Engineer: The target is an NlpC/P60 domain-containing protein from Flavisolibacter tropicus, with this sequence: MSAAEVRKSYASEADYIERATGLQFKYSILLDTEVETLTNIELFNIIDDWIGTPYRLGGSTKSGIDCSAFMQVMYAGLFSMTLPRTSREQYNTVRPVSLTELKEGDLVFFSTRGRGVSHVGFYLQNNRFVHAGSSTGVTVSDLTDPYWAKHFLRAGRMEKTEVPTLVVNP

The starting nanobody, numbered sequentially along its chain, is: QVQLVESGGGLVQSGDSLRLSCTASGRSIGFNIMGWYRQAPGKRRELVADIHEGSTPYYADSVKGRFTISRDNTKDTVYLQMNSLKPEDTAVYYCNAEEFFYLREYWGKGTQVTVSS

The predicted pose of the binder on its target:
């Protein structure tokens, strides 16, 4: 989704600019990066709408959401793609990518319970990812955090993210 | 400075086996993942197999049941036993190691595997 398409959802250009600027400022701090690198406004608009949503296993709503359902929200909103429901299925669908090939939109998978994949997040930039954490709800976390680094399993990329279908007149 | 050195590549016939090995040298801090990628001419580099410290190995669908990965953490060495080789397995095989403390990744220079029909 382009910046122009996001802008069409606001009452005025001034309202869009105010919202976009606020998102860029907030997420530059959370990602420890420069405001100028935050060009995908719709990405941060979706994240901000969901940030703080409580975790609930099997959940898929604002009253509670789990890690893999939140990936479904992100991919549906950004790429018009339907991901499988569980983190295990998502893991088996993606093409593995190496640490140096990570880019915005890749999925990051974790083994938090000692038996294969049990958690998933959406990679942003600068080693930051957004996910629905069991103790935090929807939040931005850091791959360099010892907890996440210890449990990190693999990053993966959905092969069809390169040509998303955009909704022009919803 | 860490270097990964592969060995065991070569020219074989369809149905044959090869065993690749890769040893890390230099300052060792332990690796969270060691594994093998391959790249055939005109193709994207793809993950073949990897193994996490203390975890179940991953295999690409194209090699499941034919390839077995193992690692010796005391020697910082990873092995790939390749059985029932097919011409489609022809590629340069690259050793890869990742450590998550500094989020660093290392690559070997690759070893050629050629499977003739």
């Amino acid at each position: 989704m382009s910046a122009a398409e996001v802008r069409k959802s606001y009452a005025s250009e001034a309202d869009y600019i105010e919202r976009a600027t606020g998102l860029q400022f907030k997420y530059s701090i959370l990602l420890d990066t420069e405001v100028e690198t935050l060009t995908n406004i719709e990405l941060f608009n979706i994240i901000d709408d969901w940030i703080g949503t409580p975790y609930r296993l099997g959940g898929s709503t604002k009253s509670g959401i789990d890690c893999s359902a939140f990936m479904q929200v992100m991919y549906a909103g950004l790429f018009s793609m339907t991901l499988p429901r569980t983190s295990r299925e998502q893991y088996n669908t993606v093409r593995p990518v190496s640490l140096t090939e990570l880019k915005e939109g890749d999925l990051v998978f974790f083994s938090t319970r000692g038996r294969g994949v049990s958690h998933v997040g959406f990679y942003l930039q600068n080693n930051r990812f957004v996910h629905a954490g069991s103790s935090t709800g929807v939040t931005v976390s850091d791959l360099t955090d010892p907890y996440w680094a210890k449990h990190f399993l693999r990053a993966g990329r959905m092969e069809k993210t390169e040509v998303p279908t955009l909704v022009v007149n919803p | 400075q860490v270097q990964l050195v592969e060995s065991g590549g070569g020219l074989v016939q369809s149905g044959d086996s090869l065993r690749l090995s890769c040893t890390a040298s230099g300052r060792s801090i332990g690796f969270n993942i060691m594994g093998w990628y391959r790249q055939a001419p005109g193709k994207r580099r793809e993950l073949v197999a990897d193994i996490h410290e203390g975890s179940t190995p991953y295999y690409a669908d194209s090699v499941k049941g034919r390839f077995t990965i193992s690692r010796d953490n005391t020697k910082d060495t990873v092995y790939l036993q390749m059985n029932s080789l097919k011409p489609e397995d022809t590629a340069v095989y690259y050793c890869n190691a990742e450590e998550f403390f500094y989020l660093r990744e290392y690559w070997g220079k690759g070893t050629q595997v050629t499977v003739s029909s």

Analyst: All structures and outcomes here are computed by a structural model, so they are plausible predictions that no measurement has verified.

Engineer: The first trial is I33→V in the binder's CDR1, where isoleucine just grazes the target's L153. What happens?

Analyst: It ranks worse, and the model cannot place the binder reliably. Valine is one carbon smaller, but so faint a contact hardly explains the loss.

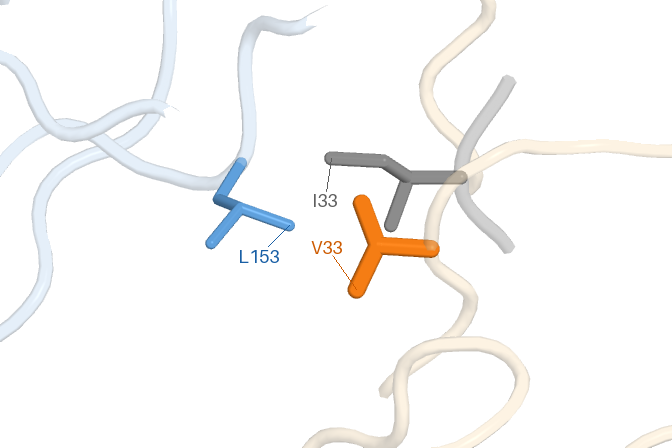
I33→V near the target's L153, with the old side chain in gray, the new one in orange and target residues in blue. Only one of the repeated predictions is pictured each time, with dashes for its possible hydrogen bonds; some don't hold up in repeat predictions, and the text doesn't count them.

Engineer: Next is E98→D/L103→K in CDR3. E98 rests against the target's L99, and L103 against its L143 and T144.

Analyst: Predicted affinity decreases, with no dependable pose. A shortened acid or a new charge could each sit poorly beside these leucines, but their effects can't be separated.

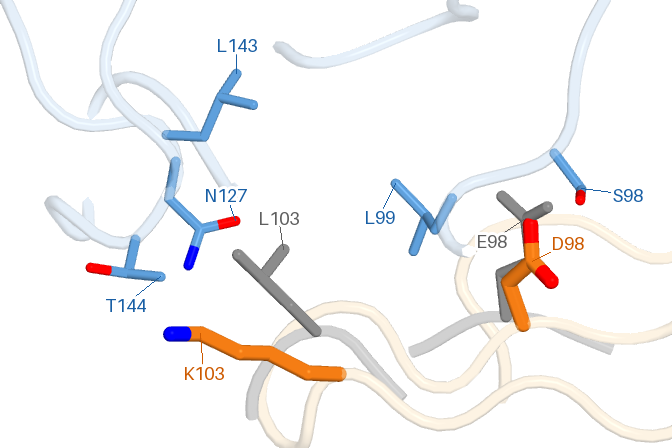
E98→D/L103→K with the target's S98, L99, N127, L143 and T144.

Engineer: What about E98→Q alone, at that same contact with the target's L99?

Analyst: The modelled interaction gets much stronger, and this becomes the baseline. Q98 still lies against L99. Glutamine keeps glutamate's length without its charge, so it probably costs less to bury beside a hydrophobic residue.

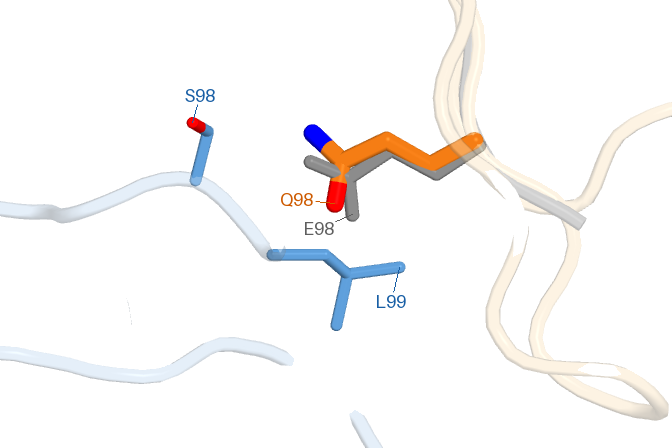
E98→Q beside the target's S98 and L99.

Engineer: Then F100→V in CDR3? The ring touches the target's L99, A149, F152 and L153.

Analyst: It ranks about level, so the baseline stands. Valine keeps A149 and F152. The binder's I33 picks up F152 and its F101 picks up A149, while its L103 loses L143. The new contacts may offset the lost ones.

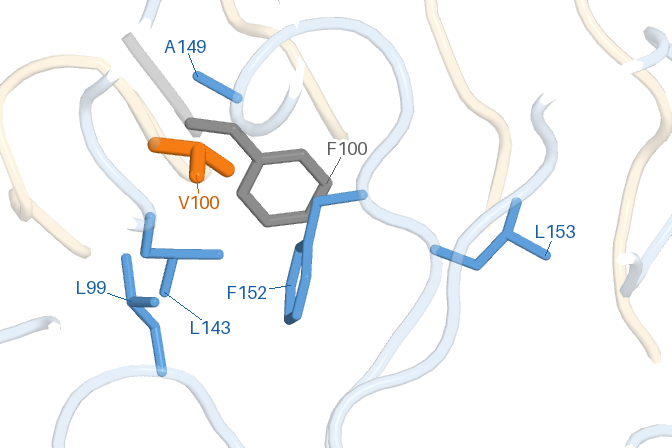
F100→V among the target's L99, L143, A149, F152 and L153.

Engineer: Take H52→N/E53→V/F101→G. In CDR2, H52 leans on the target's L153 and E53 has no consistent partner. In CDR3, F101 meets the target's P146.

Analyst: That underperforms badly in silico. N52 only brushes L153, and neither V53 nor G101 holds a lasting contact. Removing two rings likely costs packing, though no single mutation can be blamed here.

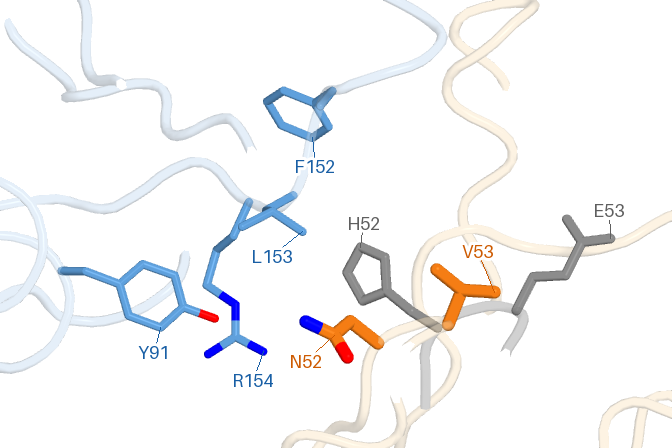
H52→N/E53→V with the target's Y91, F152, L153 and R154.

Engineer: How does Q98→Y/L103→H fare? Q98 touches the target's L99, and L103 sits among its L99, N127, L143 and T144.

Analyst: Predicted affinity decreases sharply, and the binder's placement becomes uncertain. Both positions meet L99, so rigid rings might crowd that area, but either mutation could be responsible.

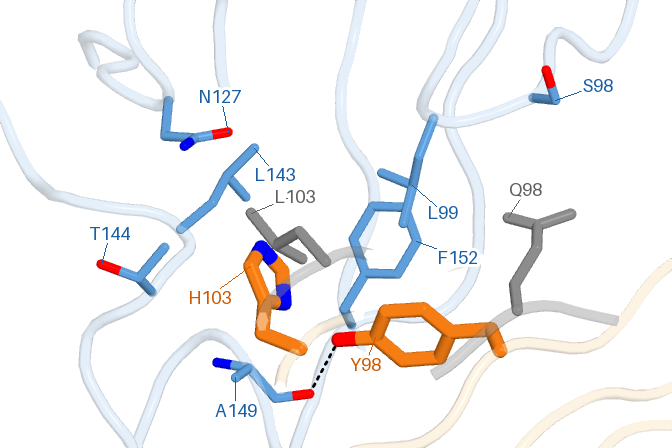
Q98→Y/L103→H around the target's L99, N127, L143 and T144.

Engineer: And G54→M in CDR2, where glycine has no regular contact with the target?

Analyst: It outperforms the baseline in silico and is carried forward. Methionine just reaches the target's R115, while the binder's F100 loses the target's A149. Those contacts don't account for the gain.

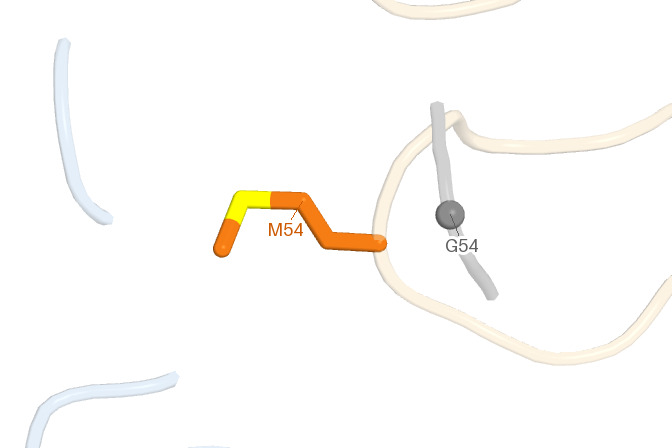
G54→M, with the old binder laid onto the new pose and no target residue near enough to be drawn.

Engineer: Now Y58→L/F100→L/E105→Y. Y58 in CDR2 rests on the target's P96, and F100 on its L99, F152 and L153. E105 in CDR3 hydrogen-bonds to the target's S98 and T100, and to the backbone of its L99 and T100.

Analyst: The result ranks far worse, with no trustworthy pose. Tyrosine is unlikely to reproduce the carboxylate's hydrogen bonds, which makes E105→Y a suspect, but both leucines arrive with it.

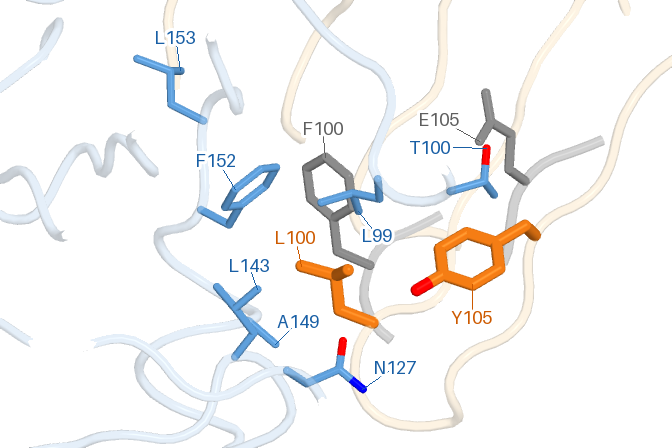
F100→L/E105→Y with the target's L99, T100, A149, F152 and L153.

Engineer: What of D50→E/F100→Y? D50 in CDR2 forms a salt bridge with the target's R154, and F100 again touches its L99, F152 and L153.

Analyst: The modelled interaction gets much weaker, and the model settles on no clear arrangement. A longer acid may misalign the salt bridge, though this trial cannot rule out the tyrosine.

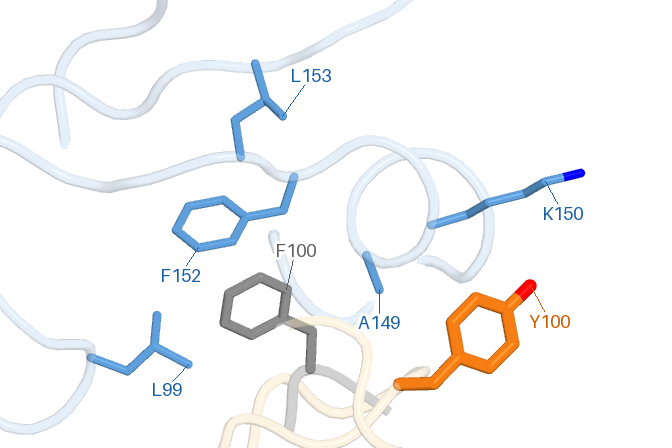
F100→Y among the target's L99, A149, K150, F152 and L153.

Engineer: Consider I33→L/Y58→K/L103→R. On the target, I33 skims L153 and R154, Y58 covers P96, and L103 meets L99, N127 and L143.

Analyst: It ranks much worse, despite new contacts. L33 lies against R154, and K58 against P96 and R154. R103 touches L99, N127 and T144 and hydrogen-bonds to N127, while the binder's F101 gains P146 and A149. Placing positive charges beside R154 and L99 may cost more than these contacts return.

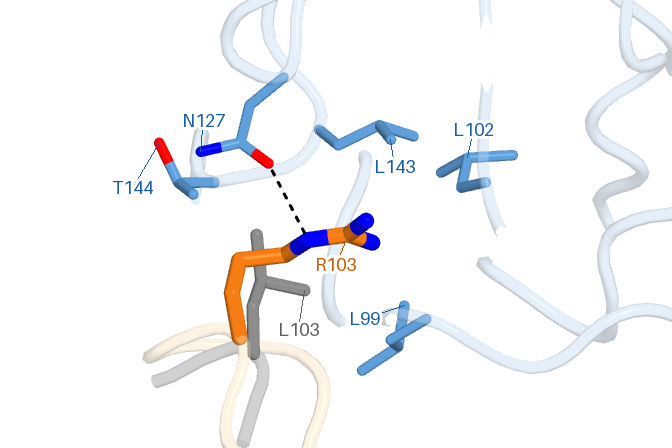
L103→R with the target's L99, L102, N127, L143 and T144.

Engineer: Next comes F100→Y/L103→M. F100 lies on the target's L99, F152 and L153, and L103 on its L99, N127 and L143.

Analyst: Predicted affinity increases, making this the baseline. Y100 keeps the ring's contacts and adds a hydrogen bond to the L153 backbone. Flexible, nonpolar M103 fits against L99, L143 and F152. Either could supply the gain. Since tyrosine is tolerated here, D50→E looks the likelier cause of the earlier loss.

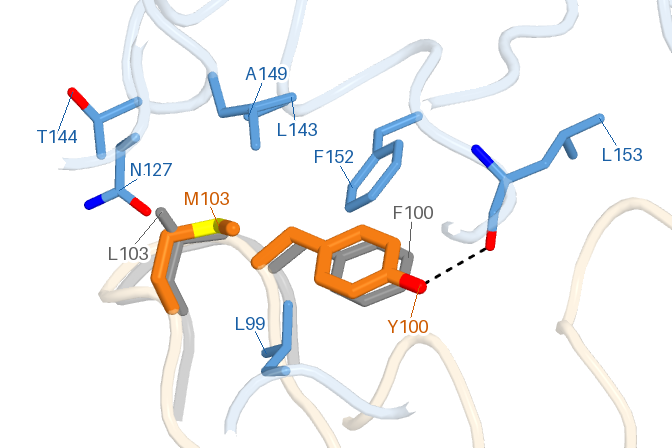
F100→Y/L103→M around the target's L99, L143, F152 and L153.

Engineer: What does H52→N do by itself? The histidine now hydrogen-bonds to the backbone of the target's F152 and L153, and presses against L153.

Analyst: It underperforms by a wide margin in silico. The pose moves, N52 scarcely reaches L153, and the binder's Y100 loses its backbone hydrogen bond, although M103 gains the target's N127 and T144. Histidine seems to offer a combination of reach, packing and hydrogen bonding that asparagine cannot match.

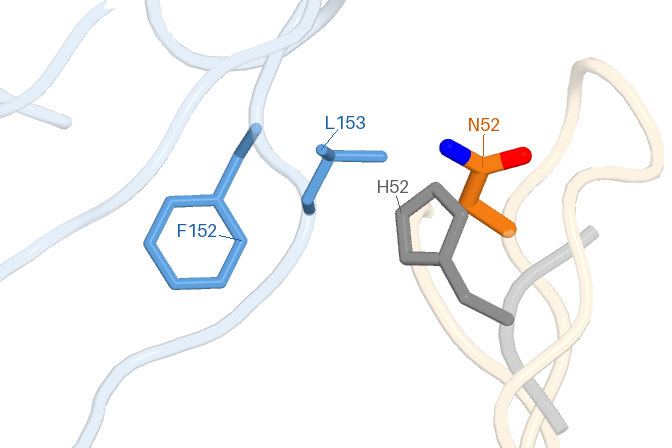
H52→N beside the target's F152 and L153.

Engineer: How about E105→D? The glutamate bonds to the target's S98 and T100 and to the backbone at L99 and T100.

Analyst: The modelled interaction gets weaker. Aspartate keeps the bonds to L99 and T100 but drops the one to S98. The binder's Q98 also loses the target's S98 and a hydrogen bond to the L99 backbone. Added contacts from the binder's M103 and W107 don't compensate, so the acid's length probably matters.

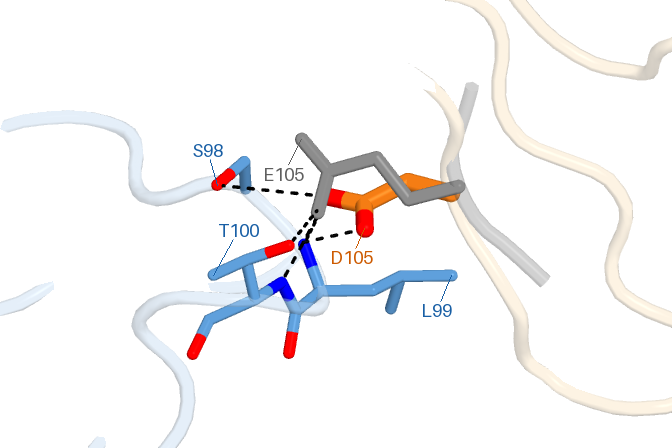
E105→D facing the target's S98, L99 and T100.

Engineer: And T56→I in CDR2? The threonine has no stable partner on the target.

Analyst: This ranks worse. I56 reaches the target's L153 and the binder's Y100 gains A149, but Q98 loses its hydrogen bond to the target's L99 backbone. That trade may be unfavorable.

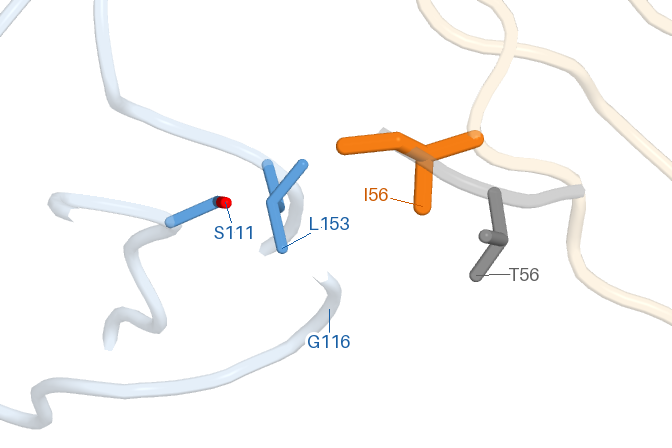
T56→I near the target's S111, G116 and L153, with the old binder laid onto the new pose.

Engineer: Now T56→I/P57→T/Y100→V. Neither T56 nor P57 in CDR2 reliably touches the target. Y100 contacts its L99, F152 and L153 and bonds to the L153 backbone.

Analyst: Predicted affinity increases, and all three mutations enter the baseline. The binder repositions, with I56 against L153, V100 against A149 and F152, and T57 making no steady contact. I33 gains the target's F152, and framework R44 touches its R95 and forms a salt bridge with its E159. Q98 loses the target's S98 and the L99 backbone bond.

Isoleucine alone ranked worse, and valine earlier only matched phenylalanine. The benefit may therefore come from the combination or from removing proline, which is never tested separately.

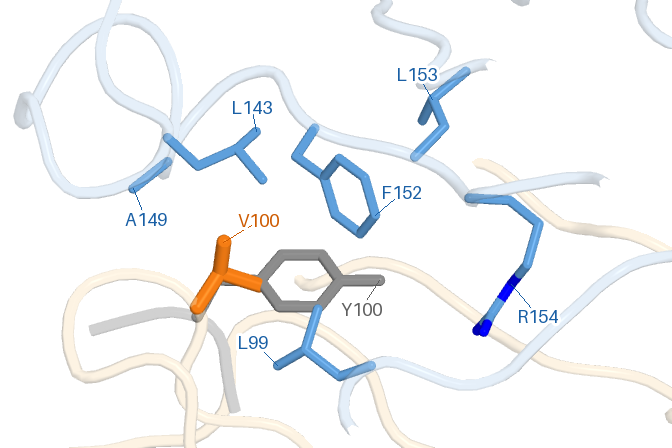
Y100→V with the target's L99, L143, A149, F152, L153 and R154.

Engineer: What does E105→D do on this baseline? E105 lies along the target's S98, L99 and T100 and hydrogen-bonds to each, through side chain or backbone.

Analyst: It underperforms in silico again. Aspartate merely rests against T100, with the hydrogen bonds gone. Both baselines suggest that glutamate's extra carbon helps position the carboxylate.

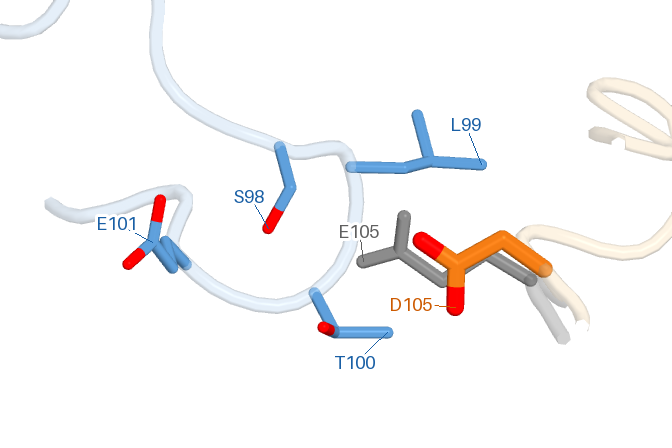
E105→D beside the target's S98, L99, T100 and E101.

Engineer: Which design is best overall?

Analyst: The one carrying G54→M/T56→I/P57→T/E98→Q/F100→V/L103→M relative to the start. It ranks far better than the starting nanobody, and its interface is predicted with confidence. Its sequence is: QVQLVESGGGLVQSGDSLRLSCTASGRSIGFNIMGWYRQAPGKRRELVADIHEMSITYYADSVKGRFTISRDNTKDTVYLQMNSLKPEDTAVYYCNAQEVFYMREYWGKGTQVTVSS

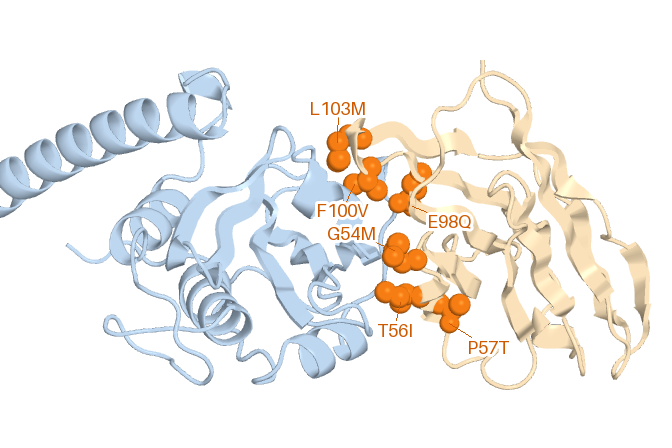
The whole final complex, with the target in pale blue, the binder in pale orange and side chains that differ from the start as orange spheres.

Engineer: So what does this target want from a binder?

Analyst: The predictions favor uncharged side chains around the target's L99 and L143: glutamine at binder position 98, the clearest single gain, and methionine or leucine at 103. The target's A149, F152 and L153 suit nonpolar cover from the binder's I33, F101 and position 100, where phenylalanine, tyrosine or valine can serve depending on context. M54 helps for unclear reasons, and I56 is favored only in combination with T57 and V100.

The polar contacts appear to need exact reach. The predictions favor keeping the binder's H52 at the target backbone around F152, its E105 along the target's S98 to T100, and probably its D50 opposite R154. The binder's L47 and Y58 cover the target's P96.

They argue against shortening I33 or E105, replacing H52 with asparagine, or restoring an acid at 98. Basic residues at 58 or 103, and rings at 98, 103 or 105, also look unfavorable, though that evidence comes only from combined mutations.